The target is the sulfur relay protein TusB/DsrH from Pasteurellaceae.

Target sequence: MLYTLSKAQYDKQELTTLLAQLQPTDALLLWQDGVLQAVKNPQLFTNRENVVALAQDLQARNLTTTVKTISLEQAVKLTEAFYPQMSL

Starting antibody Fv, with the heavy (HC) and light (LC) chains each numbered sequentially: VH: QVQLQQSGPRLVRPSQTLSLTCAISGDSVSNELNYWSWIRQSPSRGLEWLGRTYLDLSWKNDYAVSVKSRITVNPDTSRNQFTLQLNSVTPEDTALYYCARRPVFRSPNNKDYWGQGTLVTVSS VL: QSALTQPASVSGSPGQSITISCTGTSSIAEYMGHITWYQQHPDKAPKVLLYYVSYRPSGVSSRFSGSKSGNTASLTISGLQAEDQADYHCSSKASDTTDVFGGGTKLTVL

The predicted pose of the binder on its target:
């Protein structure tokens, strides 16, 4: 399953609880304003191998992160490989 | 099908640089969903992760602490390959060297691929 | 010294179950959920048996199972077969960006 974070603001405790329910075989994509979570709460993501952030959305916001990044082309392939999709 | 084909010299003298090449077919070295890694194996130390290269906005490298001062791993996008250089080698660097593709996303169908291995002897 | 410790050898008879341990140091305790197990036959590259402690790739027999308790991961092989005679390696993250392997375990099928 593919999960996405797109919002600038999340309750940290609620986000932690939601992320704890994900299976290791699921994929998590941070895109749009959701890339802010990789900077604000990096420890929530760096211990997960199947987490990526969209490079163009980081660049547009002048952000850097230790979370792995991908191009839009690779994000499209990700949405084809992991389904259904669910926004958190 | 992804295949990794290794090449390079099998005998290196102490203090010289060990250089190996890993040619990729069936995938691109620029595929952001892969880590391109070097691992070596010896009877005394078993498997030893050495380092990796990968594309994450720009080309990145991560190296094992034990070799960080001597190792370089470089992509070659024009030839679709990646290389290992290990400087100032000693006989303790004698090992079977593997290159490997490790997926960023582990899943039931997303496999690791390994080269055939290259036995490198460091001896005078 | 590796941050992951495995027994040097284990043995079992056909049809038995055996367990191979992989114990991490305190410095990598937070990464033990990233344990990957590899099987390696002579003159061949390692192949993944389990990842994330207990998940099997397609084509890996359900006779191979994994678990973790504290800083120790375990590979269990049930219904031991002659073809299971091989070296077994565990690996994990050593940091956010680096990996480490255990010393390896030689399994002998009696």
């Amino acid at each position: 399953m593919l999960y996405t974070l797109s919002k600038a603001q999340y309750d940290k405790q609620e986000l932690t609880t939601l992320l704890a329910q994900l299976q290791p075989t699921d994929a998590l994509l941070l895109w749009q304003d959701g890339v802010l979570q990789a900077v604000k709460n990096p420890q929530l993501f760096t211990n997960r191998e199947n987490v990526v952030a969209l490079a163009q959305d980081l660049q547009a916001r002048n952000l850097t992160t230790t979370v792995k990044t991908i191009s839009l082309e690779q994000a499209v392939k990700l949405t084809e490989a992991f389904y259904p999709q669910m926004s958190l | 099908q992804v295949q990794l084909q290794q090449s390079g010299p099998r005998l290196v003298r102490p203090s010289q640089t060990l250089s190996l090449t890993c040619a990729i077919s069936g995938d691109s070295v620029s595929n952001e969903l892969n880590y391109w890694s070097w691992i070596r194996q010896s009877p005394s130390r078993g498997l030893e992760w050495l380092g990796r290269t990968y594309l994450d906005l720009s080309w990145k490298n991560d190296y094992a602490v034990s070799v960080k001062s001597r190792i370089t791993v470089n992509p070659d996008t024009s030839r679709n390959q990646f290389t290992l250089q290990l400087n100032s080698v000693t006989p303790e660097d004698t090992a079977l060297y593997y290159c490997a593709r490790r997926p960023v996303f582990r899943s039931p169908n997303n496999k690791d691929y390994w080269g055939q291995g290259t036995l490198v002897t460091v001896s005078s | 010294q590796s941050a992951l410790t495995q027994p040097a050898s284990v043995s079992g008879s056909p049809g038995q179950s055996i367990t191979i341990s992989c114990t991490g140091t305190s410095s990598i305790a937070e990464y033990m959920g990233h344990i990957t197990w590899y099987q390696q036959h002579p003159d061949k590259a390692p192949k993944v048996l389990l990842y994330y402690v207990s998940y099997r790739p397609s084509g890996v027999s359900s006779r191979f199972s994994g678990s973790k308790s504290g800083n120790t991961a375990s590979l269990t092989i049930s219904g031991l077969q002659a073809e299971d005679q091989a070296d077994y390696h565990c690996s994990s993250k050593a940091s956010d960006t680096t990996d480490v392997f255990g010393g390896g375990t030689k399994l002998t099928v009696l």

All structures and outcomes here are computational predictions of the interface, not measurements.

## Trial 1: HC position 32

Should the binder carry HC E32→D, its predicted affinity rises above that of the starting design. The shorter acid in CDR-H1 gives up packing against target Q74, but keeps its backbone hydrogen bond to K68, its hydrogen bonds to S71 and its packing against I70 and S71. Next door, HC L33 now reaches target I70, so the loop probably sits more snugly. This variant becomes the current lead.

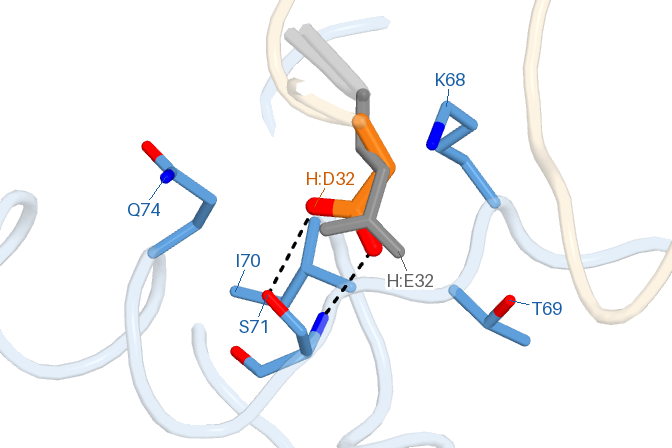
HC E32→D near target K68, I70, S71 and Q74, with the old side chain gray, the new one orange and target residues blue. Dashes in these pictures mark polar contacts in a single prediction; the description keeps to bonds found in a majority of the models.

## Trial 2: HC positions 55 and 56

Honestly, the HC L55→N + D56→F mutant looks like a big step backward in the prediction. In the lead's CDR-H2, the L55 backbone hydrogen-bonds to target K68, while D56 rests against that lysine and hydrogen-bonds to target T69. The variant cannot be placed reliably, and this trial cannot separate the two substitutions.

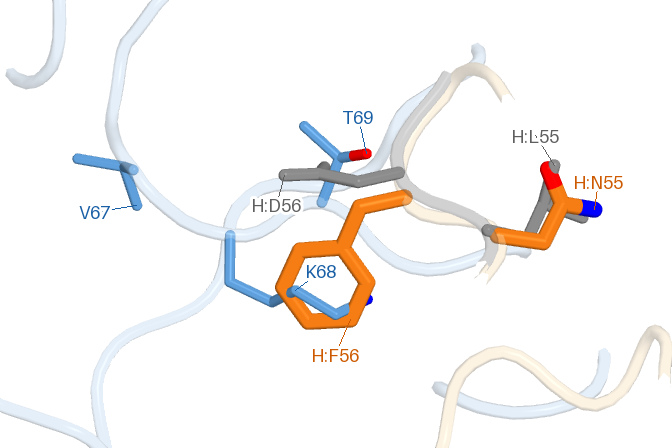
HC L55→N + D56→F, laid onto the lead's pose beside target V67, K68 and T69.

## Trial 3: HC position 56

HC D56→Y on the binder: predicted binding is far below the current lead's. The complex is again uncertain, this time with HC L55 intact. Aspartate hydrogen-bonds to both the backbone and side chain of target T69, and I suspect a bulky aromatic cannot reproduce that close polar fit.

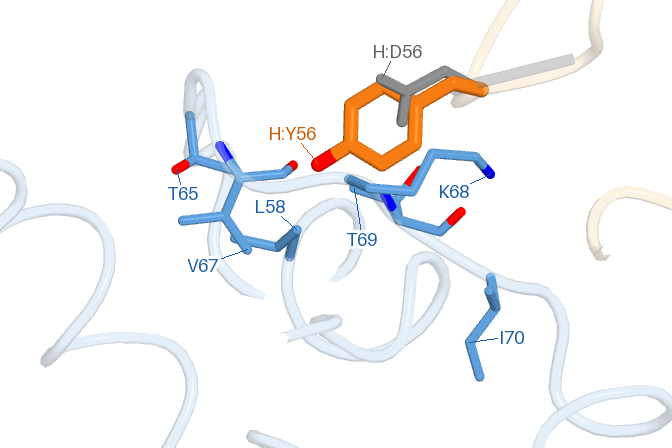
HC D56→Y, laid onto the lead's pose near target V67, K68, T69 and I70.

## Trial 4: HC position 102

With HC R102→I, affinity is expected to fall sharply. In the lead, this CDR-H3 arginine forms a salt bridge with target E49. The variant has no trustworthy binding geometry, but isoleucine cannot pair with a carboxylate, which is a likely part of the cost.

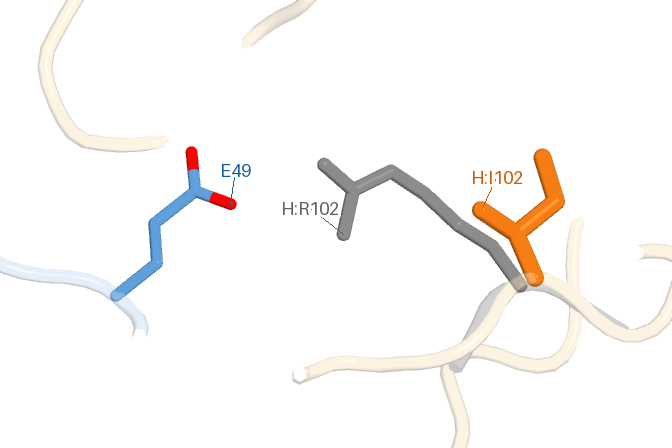
HC R102→I, shown with target E49.

## Trial 5: LC position 55

The LC Y55→D mutant looks like a major setback in the model. The CDR-L2 tyrosine lies against target T25 in the lead, and with aspartate no convincing complex emerges. A small, charged group is presumably a poor replacement for the ring's broad packing surface.

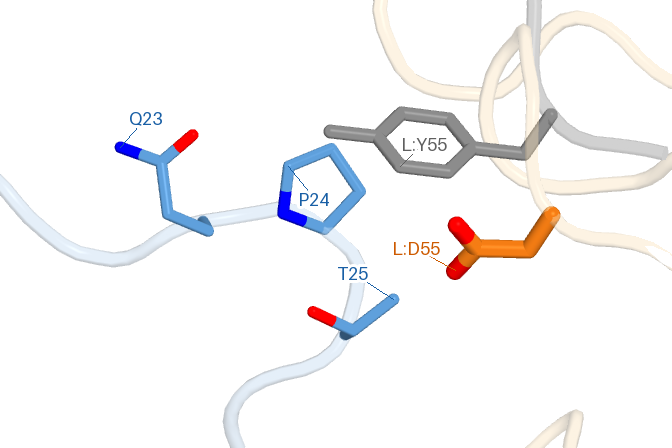
LC Y55→D beside target Q23, P24 and T25.

## Trial 6: HC position 57

HC L57→M on the binder: computed binding goes up against the current lead. Leucine in CDR-H2 touches target A55, Q59 and T69. Methionine trades A55 for L58, keeping the other contacts and the backbone hydrogen bond to T69. Its longer, more flexible side chain may fit this helical surface better. The substitution is carried forward.

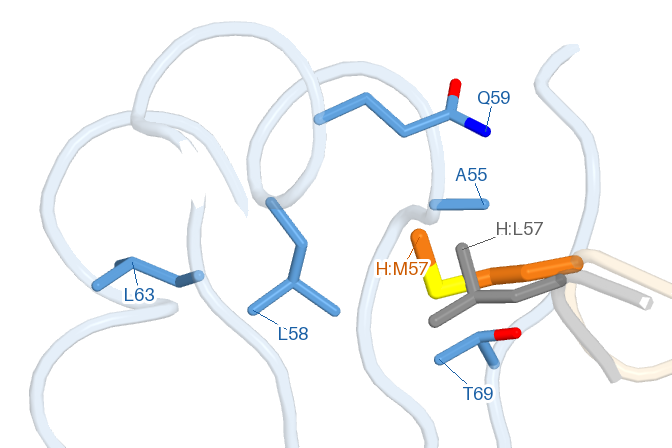
HC L57→M among target A55, L58, Q59 and T69.

## Trial 7: HC position 32

Should the lead take on HC D32→G, its predicted affinity drops steeply. Glycine keeps the backbone hydrogen bond to target K68 but loses the hydrogen bonds to S71 and the packing on I70 and S71. HC L33 also lets go of target I70, and HC M57 of target L58. New contacts elsewhere, including a backbone hydrogen bond from HC S30 to target Q74, apparently do not compensate.

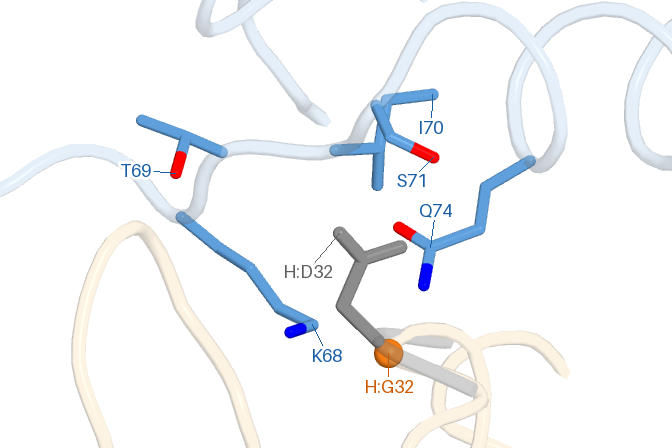
HC D32→G with target K68, I70, S71 and Q74.

## Trial 8: HC position 57

Frankly, the HC M57→G mutant looks far weaker in the prediction. Glycine has no side chain to lay against target L58, Q59 and T69, and it may also loosen the loop. Both explanations are inferences, since the variant's placement is unresolved.

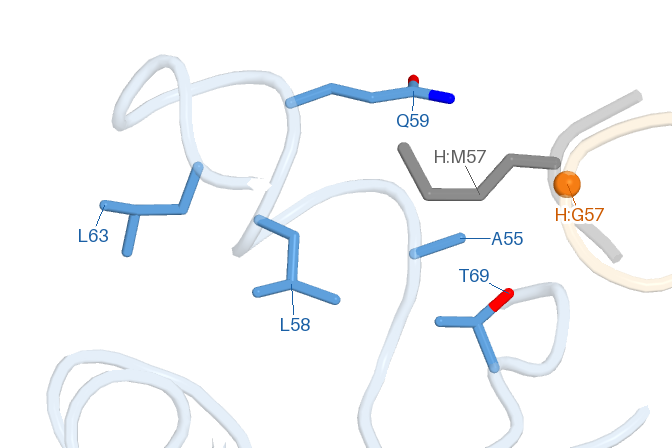
HC M57→G near target L58, Q59 and T69.

## Trial 9: HC position 33

HC L33→V on the binder: modelled binding is down heavily from the current lead. This CDR-H1 leucine nestles against target I70, Q74 and L78. Valine is also hydrophobic, but shorter and branched nearer the backbone, so it may not reach that patch. There is no dependable structure in which to check this.

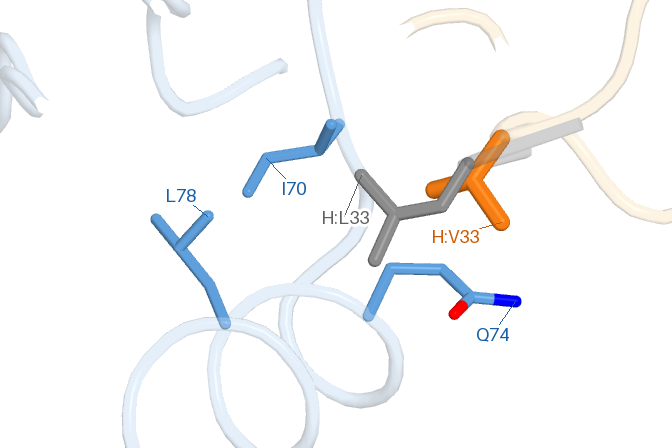
HC L33→V with target I70, Q74 and L78.

## Trial 10: HC position 102

Give the binder HC R102→L and its expected affinity falls. The salt bridge to target E49 disappears, and leucine finds no lasting contact of its own. LC H34 switches its hydrogen bonding from target N47 to E49, and LC E30 loses its backbone bond to N47. Taken with the isoleucine result, this suggests that hydrophobic bulk cannot stand in for the charge.

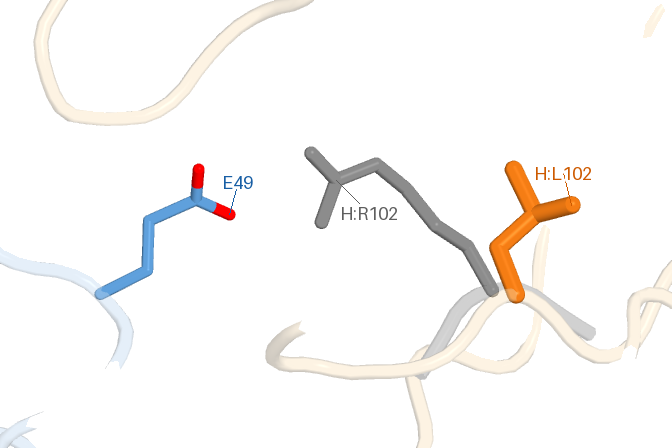
HC R102→L, shown with target E49.

## Trial 11: HC position 57

The HC M57→T mutant looks like a large step down in computed binding. Threonine keeps the backbone hydrogen bond to target T69 and adds one from its side chain, but loses methionine's packing against L58, Q59 and T69. Nonpolar reach seems to matter more here than extra hydrogen bonding, which also fits the leucine and glycine results.

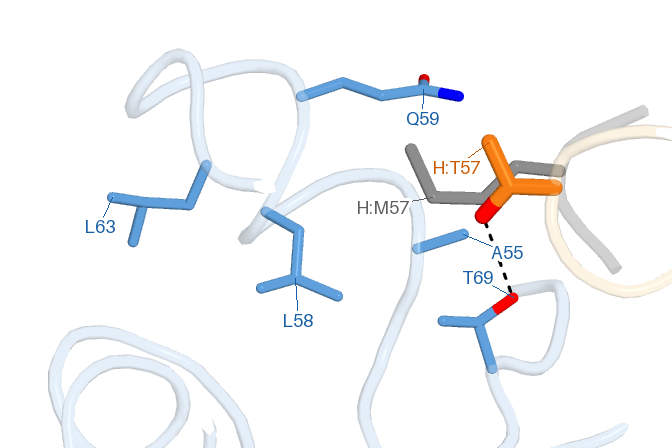
HC M57→T beside target L58, Q59 and T69.

## Trial 12: HC position 105 and LC position 51

HC F105→I + LC Y51→F on the binder: predicted binding is up on the current lead. In CDR-H3, isoleucine stays against target N50, L78 and F82, while giving up A27 and E49. In the LC framework, phenylalanine meets target T25, where tyrosine had no consistent contact.

Elsewhere, HC Y35 gains packing against target K68 and HC R106 gains a backbone hydrogen bond to target N50, while LC H34 loses some of its hold on target N47. Either substitution could be responsible for the improvement, and both go into the lead.

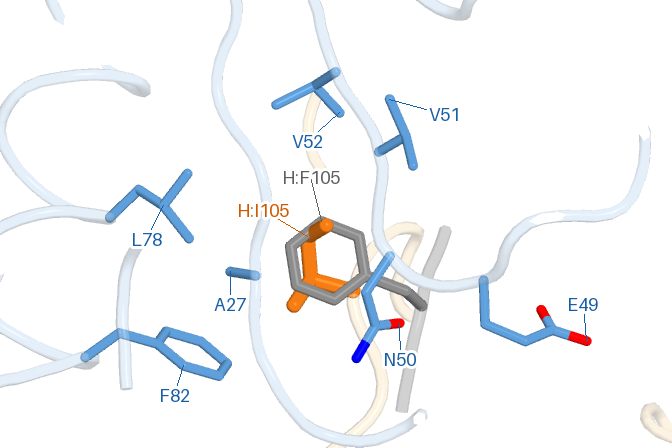
HC F105→I among target A27, E49, N50, L78 and F82.

## Trial 13: HC position 32

Should this updated lead carry HC D32→G, its modelled affinity falls. The glycine backbone hydrogen-bonds to target K68 and Q74, but aspartate's grip on I70 and S71 is gone. HC M57 also slips off target Q59, and HC I105 off target L78. The penalty is milder than in trial 7, though both backgrounds favor aspartate.

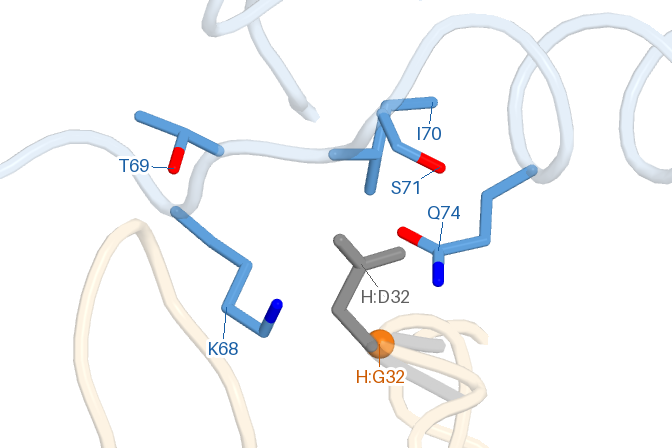
HC D32→G near target K68, I70, S71 and Q74.

## Trial 14: LC positions 31 and 55

Honestly, the LC Y31→F + Y55→R mutant looks like a wash in the prediction. In CDR-L1, phenylalanine only grazes target N47, where tyrosine packed against it. At position 55, arginine keeps the lead's hydrogen bond to target Q23 and its contact with T25, but loses P24. A long polar side chain may cover much of tyrosine's role, although the two substitutions could also be offsetting each other. Neither is kept.

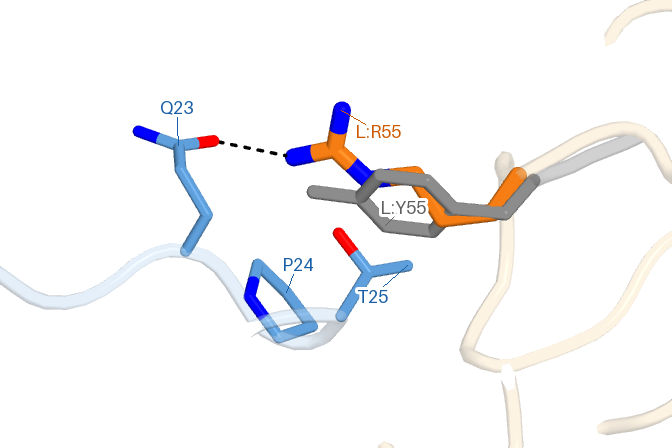
LC Y55→R beside target Q23, P24 and T25.

## Trial 15: LC position 34

LC H34→F on the binder: computed binding rises over the current lead. The CDR-L1 histidine hydrogen-bonds to target E49 and the backbone of N47. Phenylalanine can do neither, but extends the packing from E49 to R48. LC K93 also comes against target E49, while LC E30 and Y31 lose contacts with target N47. My reading is that covering the aliphatic parts of R48 and E49 outweighs the lost polar contacts. The substitution is kept.

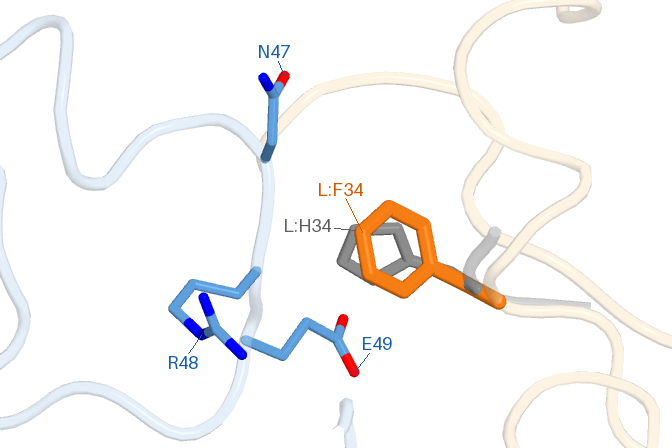
LC H34→F with target N47, R48 and E49.

## The best design and what the target wants

The best design carries HC E32→D + L57→M + F105→I and LC H34→F + Y51→F. It is predicted to bind far better than the start, with a confidently modelled interface.

Final sequence: VH: QVQLQQSGPRLVRPSQTLSLTCAISGDSVSNDLNYWSWIRQSPSRGLEWLGRTYLDMSWKNDYAVSVKSRITVNPDTSRNQFTLQLNSVTPEDTALYYCARRPVIRSPNNKDYWGQGTLVTVSS VL: QSALTQPASVSGSPGQSITISCTGTSSIAEYMGFITWYQQHPDKAPKVLLFYVSYRPSGVSSRFSGSKSGNTASLTISGLQAEDQADYHCSSKASDTTDVFGGGTKLTVL

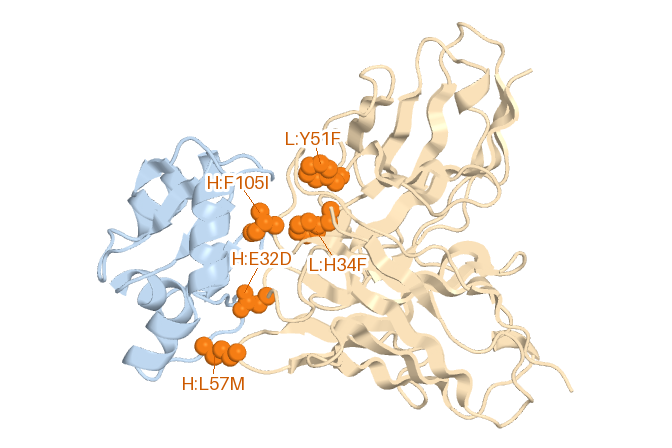
The whole final complex, with the target pale blue, the binder pale orange and side chains that differ from the start as orange spheres.

Along the target's K68 to S71 loop, the predictions favor short hydrogen-bonding side chains: aspartate at HC 32 for S71 and at HC 56 for T69. On either side they favor nonpolar residues with enough reach, namely leucine at HC 33 against target I70 and Q74, and methionine at HC 57 against target A55, L58 and Q59.

Target E49 is best served by arginine at HC 102, with phenylalanine at LC 34 packing alongside. Tyrosine at LC 55 suits target P24 and T25, and arginine may be tolerated there. Isoleucine at HC 105, facing target L78 and F82, and phenylalanine at LC 51, facing T25, are supported only as a pair.

The predictions argue against glycine at HC 32, valine at HC 33, aromatics at HC 56, small residues at HC 57, aliphatic replacements for the charge at HC 102, and aspartate at LC 55.